# Mutations at the interface of a minibinder and a phosphopantetheine-binding protein

The starting design was an 88-residue minibinder, set against a phosphopantetheine-binding protein from Rhodobacter sp. NTK016B. All structures and changes in binding described here came from computation rather than experiment.

Target sequence: MADDDTLARCIALIEREVPRLAGEVTPDLVFADHDLDSLDLMVFAVEAEDAFDVLIPDSALNAITTPRGLAEAVDAALRRQLGAQPA

Starting binder: SIEALLPPPQRDANGRLYVPPDTYYEIFAAAMQRRPGASAAAAIAEVKREILDYYGPEADAEFDADVDRKLQKSARFYRREVRRARRQ

The binder lay with its third helix across an acidic, partly hydrophobic surface. Its Lys73, Arg76, Arg80, Arg83 and Arg84 formed salt bridges with target carboxylates, while its Phe77 rested on the target's Met42. From the first helix, Pro21 and Asp22 met the target's Asp37, Ser38 and Leu39. Each round introduced mutations into the best binder so far, called the running best.

## Round 1: Tyr24Ile, Tyr25Phe and Arg83Ile

With isoleucine in place of Tyr24, phenylalanine in place of Tyr25 and isoleucine in place of Arg83, predicted binding was reduced. The variant could not be placed confidently on the target. The first-helix tyrosines had only grazed the target's Leu39, but Arg83 had paired with its Glu49 and Asp50, which isoleucine cannot do. That loss may have contributed.

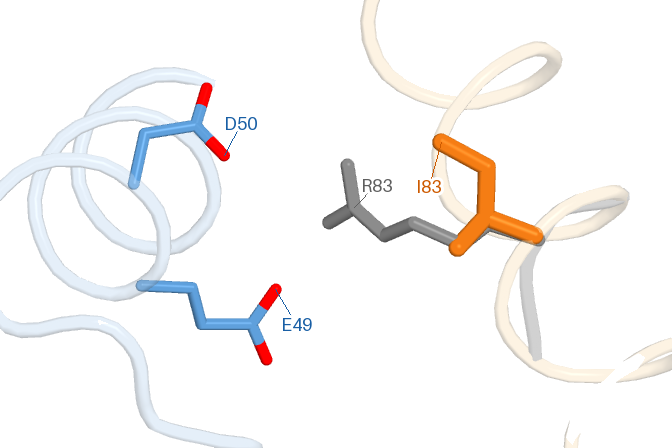
Isoleucine in place of Arg83, overlaid on the earlier pose near Glu49 and Asp50, with the old side chain gray, the new one orange and target residues blue. Here and below, any dashes link polar atoms that lie close in one sampled model; a bond that most other predictions lack is treated as absent in the text.

## Round 2: Lys70Arg, Arg76Gln and Arg83Lys

When arginine was introduced in place of Lys70, glutamine in place of Arg76 and lysine in place of Arg83, the modelled complex was weaker. No reliable pose emerged. Of these third-helix mutations, only the glutamine removed a charge, one that had engaged the target's Glu17 and Glu47, making it a plausible but unproven cause.

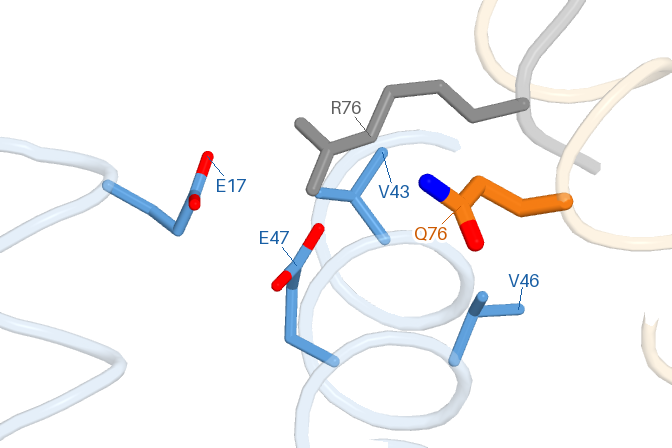
Glutamine in place of Arg76, with the target's Glu17, Val43, Val46 and Glu47.

## Round 3: Asp22Ser, Tyr24Glu and Arg87Lys

Serine in place of Asp22, glutamate in place of Tyr24 and lysine in place of Arg87 yielded a binder expected to grip less firmly than the running best. Asp22 had hydrogen-bonded to the target's Ser38, while Tyr24 and Arg87 had merely brushed its Leu39 and Leu55. The new pose was too uncertain to explain the decline.

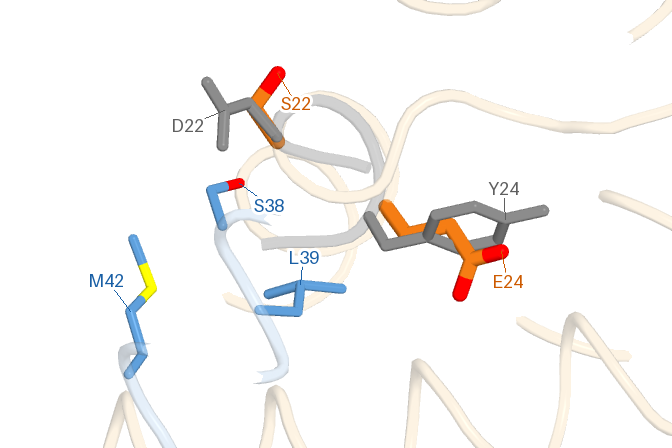
Serine in place of Asp22 and glutamate in place of Tyr24, overlaid on the earlier pose near the target's Ser38, Leu39 and Met42.

## Round 4: Pro21Ala and Gly37Ala

This round examined alanine in place of both Pro21 and the binder's Gly37. Computed binding was diminished, and the pose was doubtful. The proline ring had rested against the target's Asp37 and Leu39, whereas the glycine lay in a loop without lasting target contact. Lost packing or an altered backbone could have been responsible.

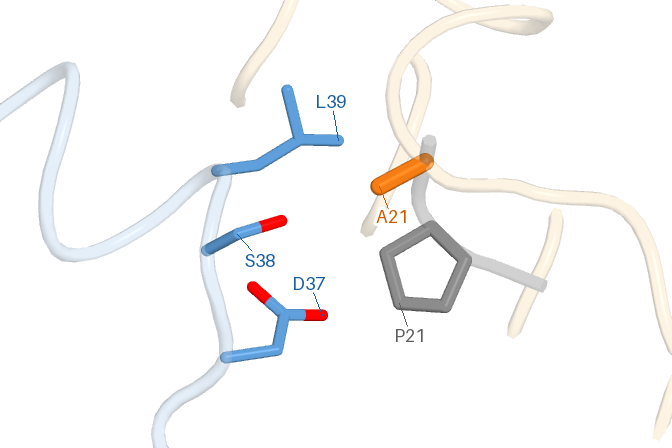
Alanine in place of Pro21, with the target's Asp37, Ser38 and Leu39.

## Round 5: Arg76Gln and Arg80Gln

For glutamine in place of both Arg76 and Arg80, the predicted binding outlook was negative. No dependable pose was found. Arg80 had lain against the target's Val46, paired with its Glu49 and Asp58, and hydrogen-bonded to its Ile56 backbone. Neutralizing both arginines probably cost attraction to this acidic surface. The starting design remained the running best.

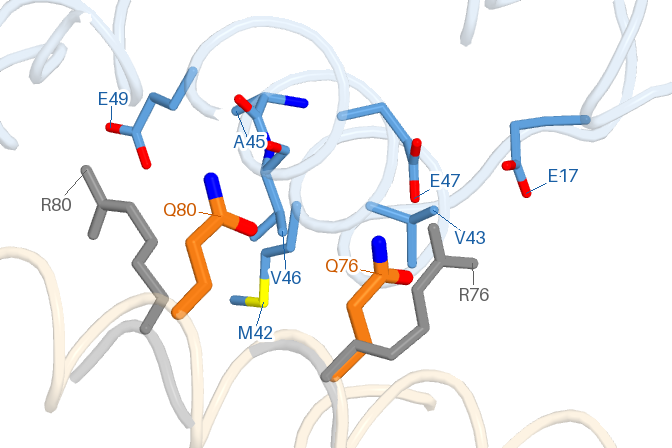
Glutamine in place of Arg76 and Arg80, overlaid on the earlier pose near target residues including Glu17, Val46, Glu47 and Glu49.

## Round 6: Glu81Gln

With glutamine in place of Glu81, predicted binding was greatly enhanced. The third-helix glutamate had sat close to the target's Asp58, negative charge beside negative charge. Glutamine, similar in size but neutral, made only glancing contact there, so the gain presumably came from relieving repulsion. This variant became the running best.

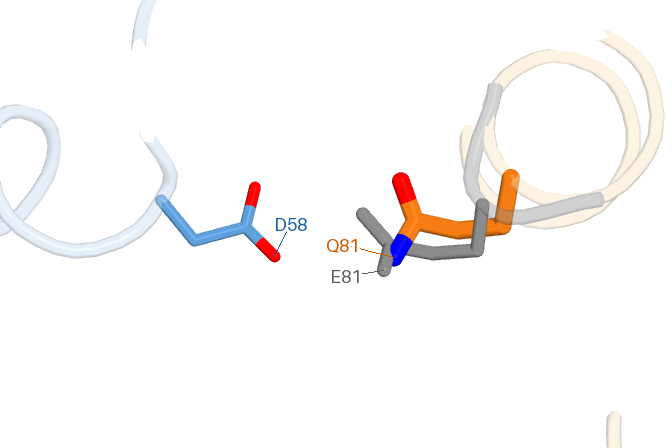
Glutamine in place of Glu81, with the target's Asp58.

## Round 7: Asp22Glu and Lys70Arg

When glutamate was introduced in place of Asp22 and arginine in place of Lys70, the modelled complex was much weaker. Arginine preserved the lysine's contacts, by now a salt bridge to the target's Asp37 and packing on its Leu39. The longer glutamate, however, lost the hydrogen bond to the target's Ser38, and the binder's Tyr24 lost the hold it had gained on Leu39. This suggested a disturbance around the first helix, though neither mutation was tested alone.

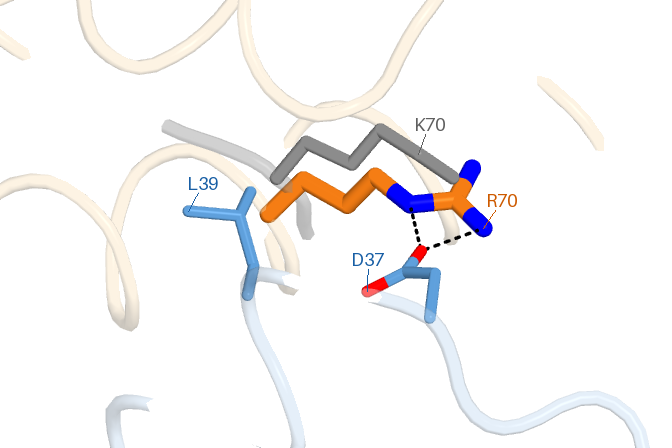
Arginine in place of Lys70, with the target's Asp37 and Leu39.

## Round 8: Asp22Met, Tyr25Phe and Lys73Glu

Methionine in place of Asp22, phenylalanine in place of Tyr25 and glutamate in place of Lys73 yielded a binder predicted to grip far less firmly. Its placement was unreliable. Lys73 had stretched across the target's Leu39 and Val43 and paired with its Asp40. Reversing that charge likely turned attraction into repulsion, although the first-helix mutations may also have mattered.

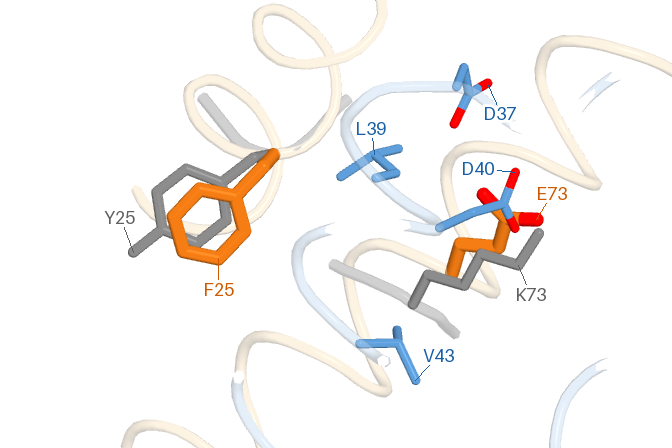
Glutamate in place of Lys73 and phenylalanine in place of Tyr25, with the target's Asp37, Leu39, Asp40 and Val43.

## Round 9: Ser74Pro and Phe77Glu

Here proline in place of Ser74 and glutamate in place of Phe77 were examined. Computed binding fell sharply, with no trustworthy pose. Ser74 had hardly reached the target's Leu39, but proline tends to disrupt a helix. Phe77 had covered the target's Met42 and Leu61, a nonpolar patch ill suited to a carboxylate. Either effect could have sufficed.

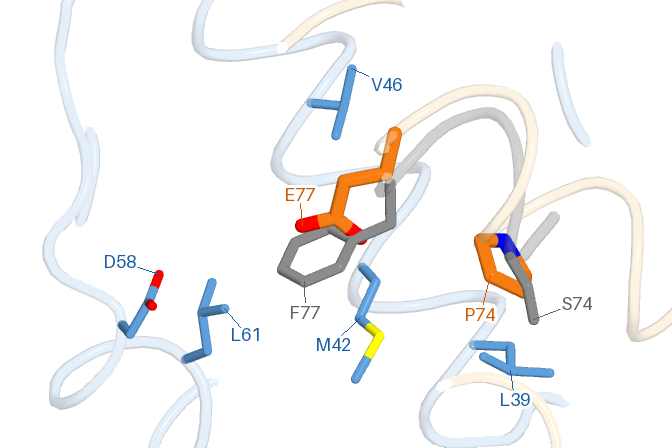
Glutamate in place of Phe77 and proline in place of Ser74, overlaid on the earlier pose near the target's Leu39, Met42 and Leu61.

## Round 10: Phe77Trp and Gln81Asn

For tryptophan in place of Phe77 and asparagine in place of Gln81, the predicted binding outlook was positive. The larger ring retained the target's Met42 and Leu61 and also reached its Val46, while the binder's Arg76 settled against the target's Val43. Asparagine kept position 81 neutral but made no steady contact. Broader hydrophobic packing seemed the likelier explanation, and both mutations entered the running best.

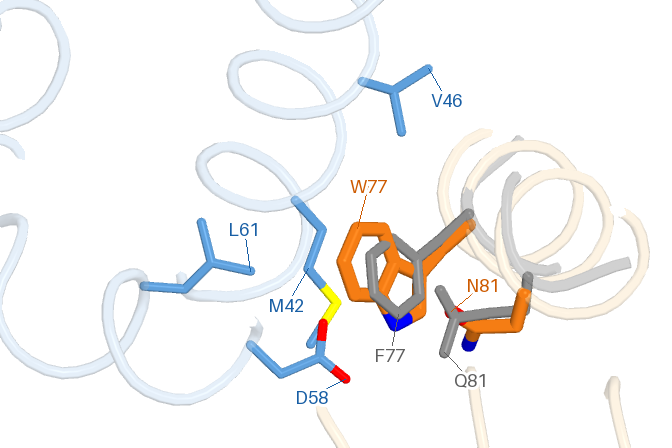
Tryptophan in place of Phe77 and asparagine in place of Gln81, with the target's Met42, Val46, Asp58 and Leu61.

## Round 11: Lys73Glu and Arg80Lys

With glutamate in place of Lys73 and lysine in place of Arg80, predicted binding was greatly reduced. The pose was again uncertain. The charge reversal facing the target's Asp40 recurred, and lysine lacked the broad guanidinium group with which Arg80 had linked the target's Glu49, Asp58 and Ile56 backbone. The two effects could not be separated.

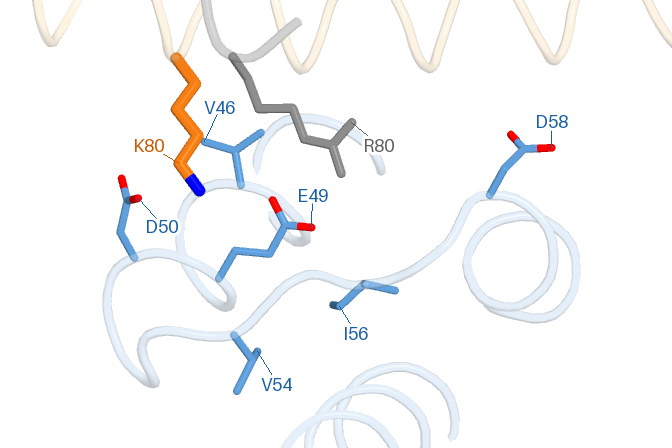
Lysine in place of Arg80, with target residues including Val46, Glu49, Ile56 and Asp58.

## Round 12: Pro21Asp and Arg87Leu

When aspartate was introduced in place of Pro21 and leucine in place of Arg87, the modelled complex was far weaker. No convincing arrangement emerged. Arg87 had only skimmed the target's Leu55, so suspicion fell more on position 21, where a negative charge replaced a ring that had packed on the target's Asp37 and Leu39.

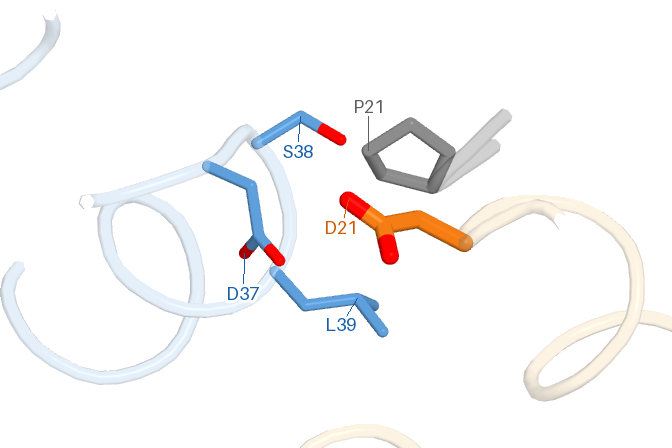
Aspartate in place of Pro21, with the target's Asp37, Ser38 and Leu39.

## Round 13: Arg76Tyr

Tyrosine in place of Arg76 yielded a binder expected to grip much less firmly than the running best. This mutation alone left the pose in doubt. A rigid, neutral ring could not reproduce the salt bridges to the target's Glu17 and Glu47, suggesting, in line with the glutamine variants, that the site favored positive charge.

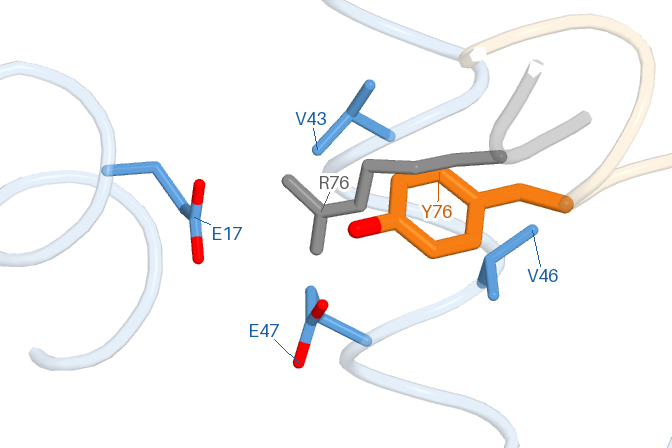
Tyrosine in place of Arg76, with the target's Glu17, Val43, Val46 and Glu47.

## Round 14: Asp22Phe, Arg35Asn and Arg84Val

This round examined phenylalanine in place of Asp22, asparagine in place of Arg35 and valine in place of Arg84. Computed binding was enhanced. Phenylalanine exchanged the hydrogen bond to the target's Ser38 for packing on its Met42, and valine traded a salt bridge with its Asp58 for packing on its Leu55. The binder's loop position 35 had no steady contact before or after. Nonpolar contact apparently outweighed the polar losses, though no single mutation could be credited. All three joined the running best.

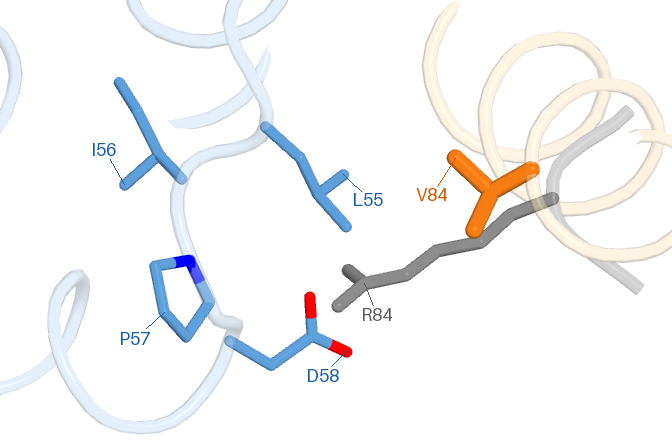
Valine in place of Arg84, with the target's Leu55, Ile56, Pro57 and Asp58.

## Round 15: Arg76Lys

For lysine in place of Arg76, the predicted binding outlook was about neutral. Lysine lost the salt bridge to the target's Glu17 but kept that to Glu47, and lay along the target's Val43 and Val46. A flexible, positive side chain thus seemed sufficient here. The running best retained arginine.

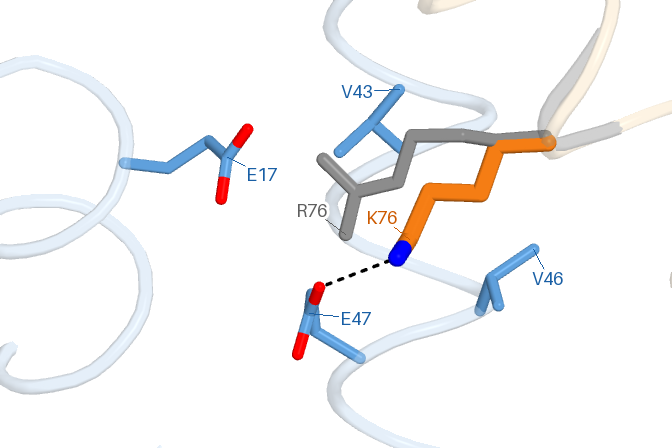
Lysine in place of Arg76, with the target's Glu17, Val43, Val46 and Glu47.

## Round 16: Arg16Lys and Val84Ala

With lysine in place of Arg16 and alanine in place of Val84, predicted binding was sharply reduced. Alanine scarcely reached the target's Leu55, and the binder's Arg76 slipped off the target's Val43. In a binder loop, lysine lost the arginine's faint contact with the target's Asp35. Poorer packing probably contributed, but the loop mutation could not be discounted.

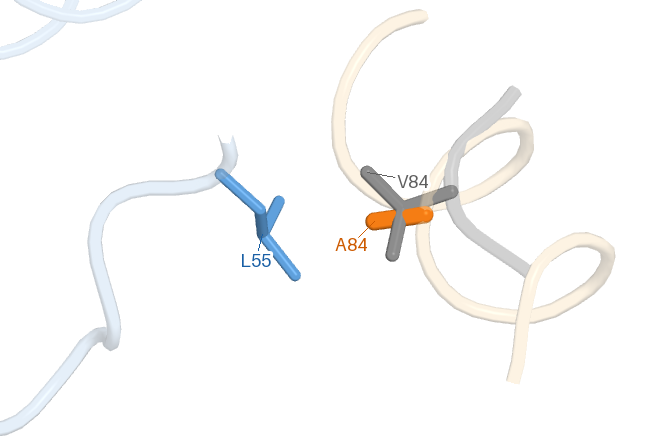
Alanine in place of Val84, with the target's Leu55.

## Round 17: Arg16Glu

When glutamate was introduced in place of Arg16, the modelled complex was weaker. The faint contact with the target's Asp35 disappeared, as it had with lysine, and the binder's Val84 came away from the target's Leu55. Added negative charge may have suited the acidic target poorly, but the local contacts did not explain that distant shift. The mutation was not kept.

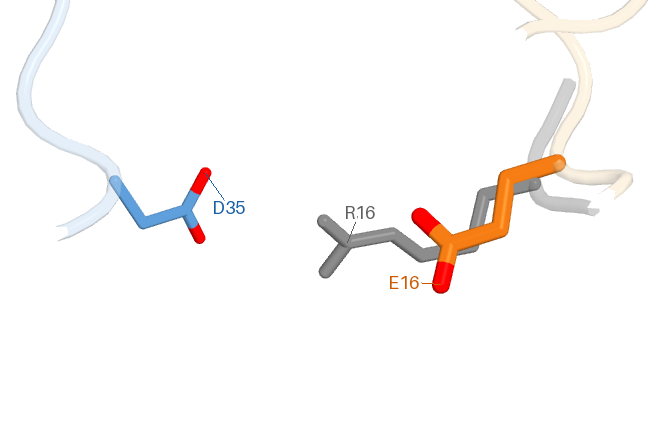
Glutamate in place of Arg16, with the target's Asp35.

## The final design and the target's preferences

The best design overall came from round 14. It differed from the start by Phe22, Asn35, Trp77, Asn81 and Val84, had a confidently modelled interface, and was predicted to bind far better.

Final binder: SIEALLPPPQRDANGRLYVPPFTYYEIFAAAMQRNPGASAAAAIAEVKREILDYYGPEADAEFDADVDRKLQKSARWYRRNVRVARRQ

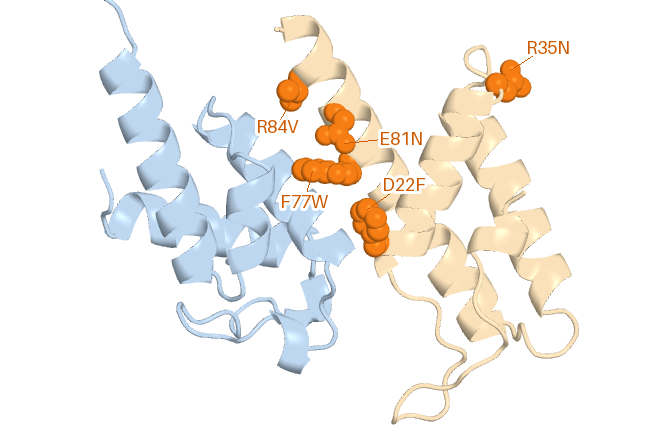
The whole final complex, with the target pale blue, the binder pale orange and side chains that differ from the start as orange spheres.

The predictions favored nonpolar packing surrounded by positive charge. Trp77 covered the target's Met42, Val46 and Leu61, Phe22 joined it on Met42, and Pro21 and Val84 met the target's Leu39 and Leu55, respectively. Around these, the binder's Lys70, Lys73, Arg76, Arg80 and Arg83 paired with target carboxylates. Position 76 accepted arginine or lysine, and position 81, facing the target's Asp58, fared best with a neutral amide.

The clearest things to avoid, according to single mutations, were glutamate at binder positions 16 and 81 and tyrosine at 76. Less certainly, because the mutations came in groups, the predictions disfavored acids at 21, 73 and 77, proline within the third helix, replacement of Arg80, and a side chain as small as alanine at 84.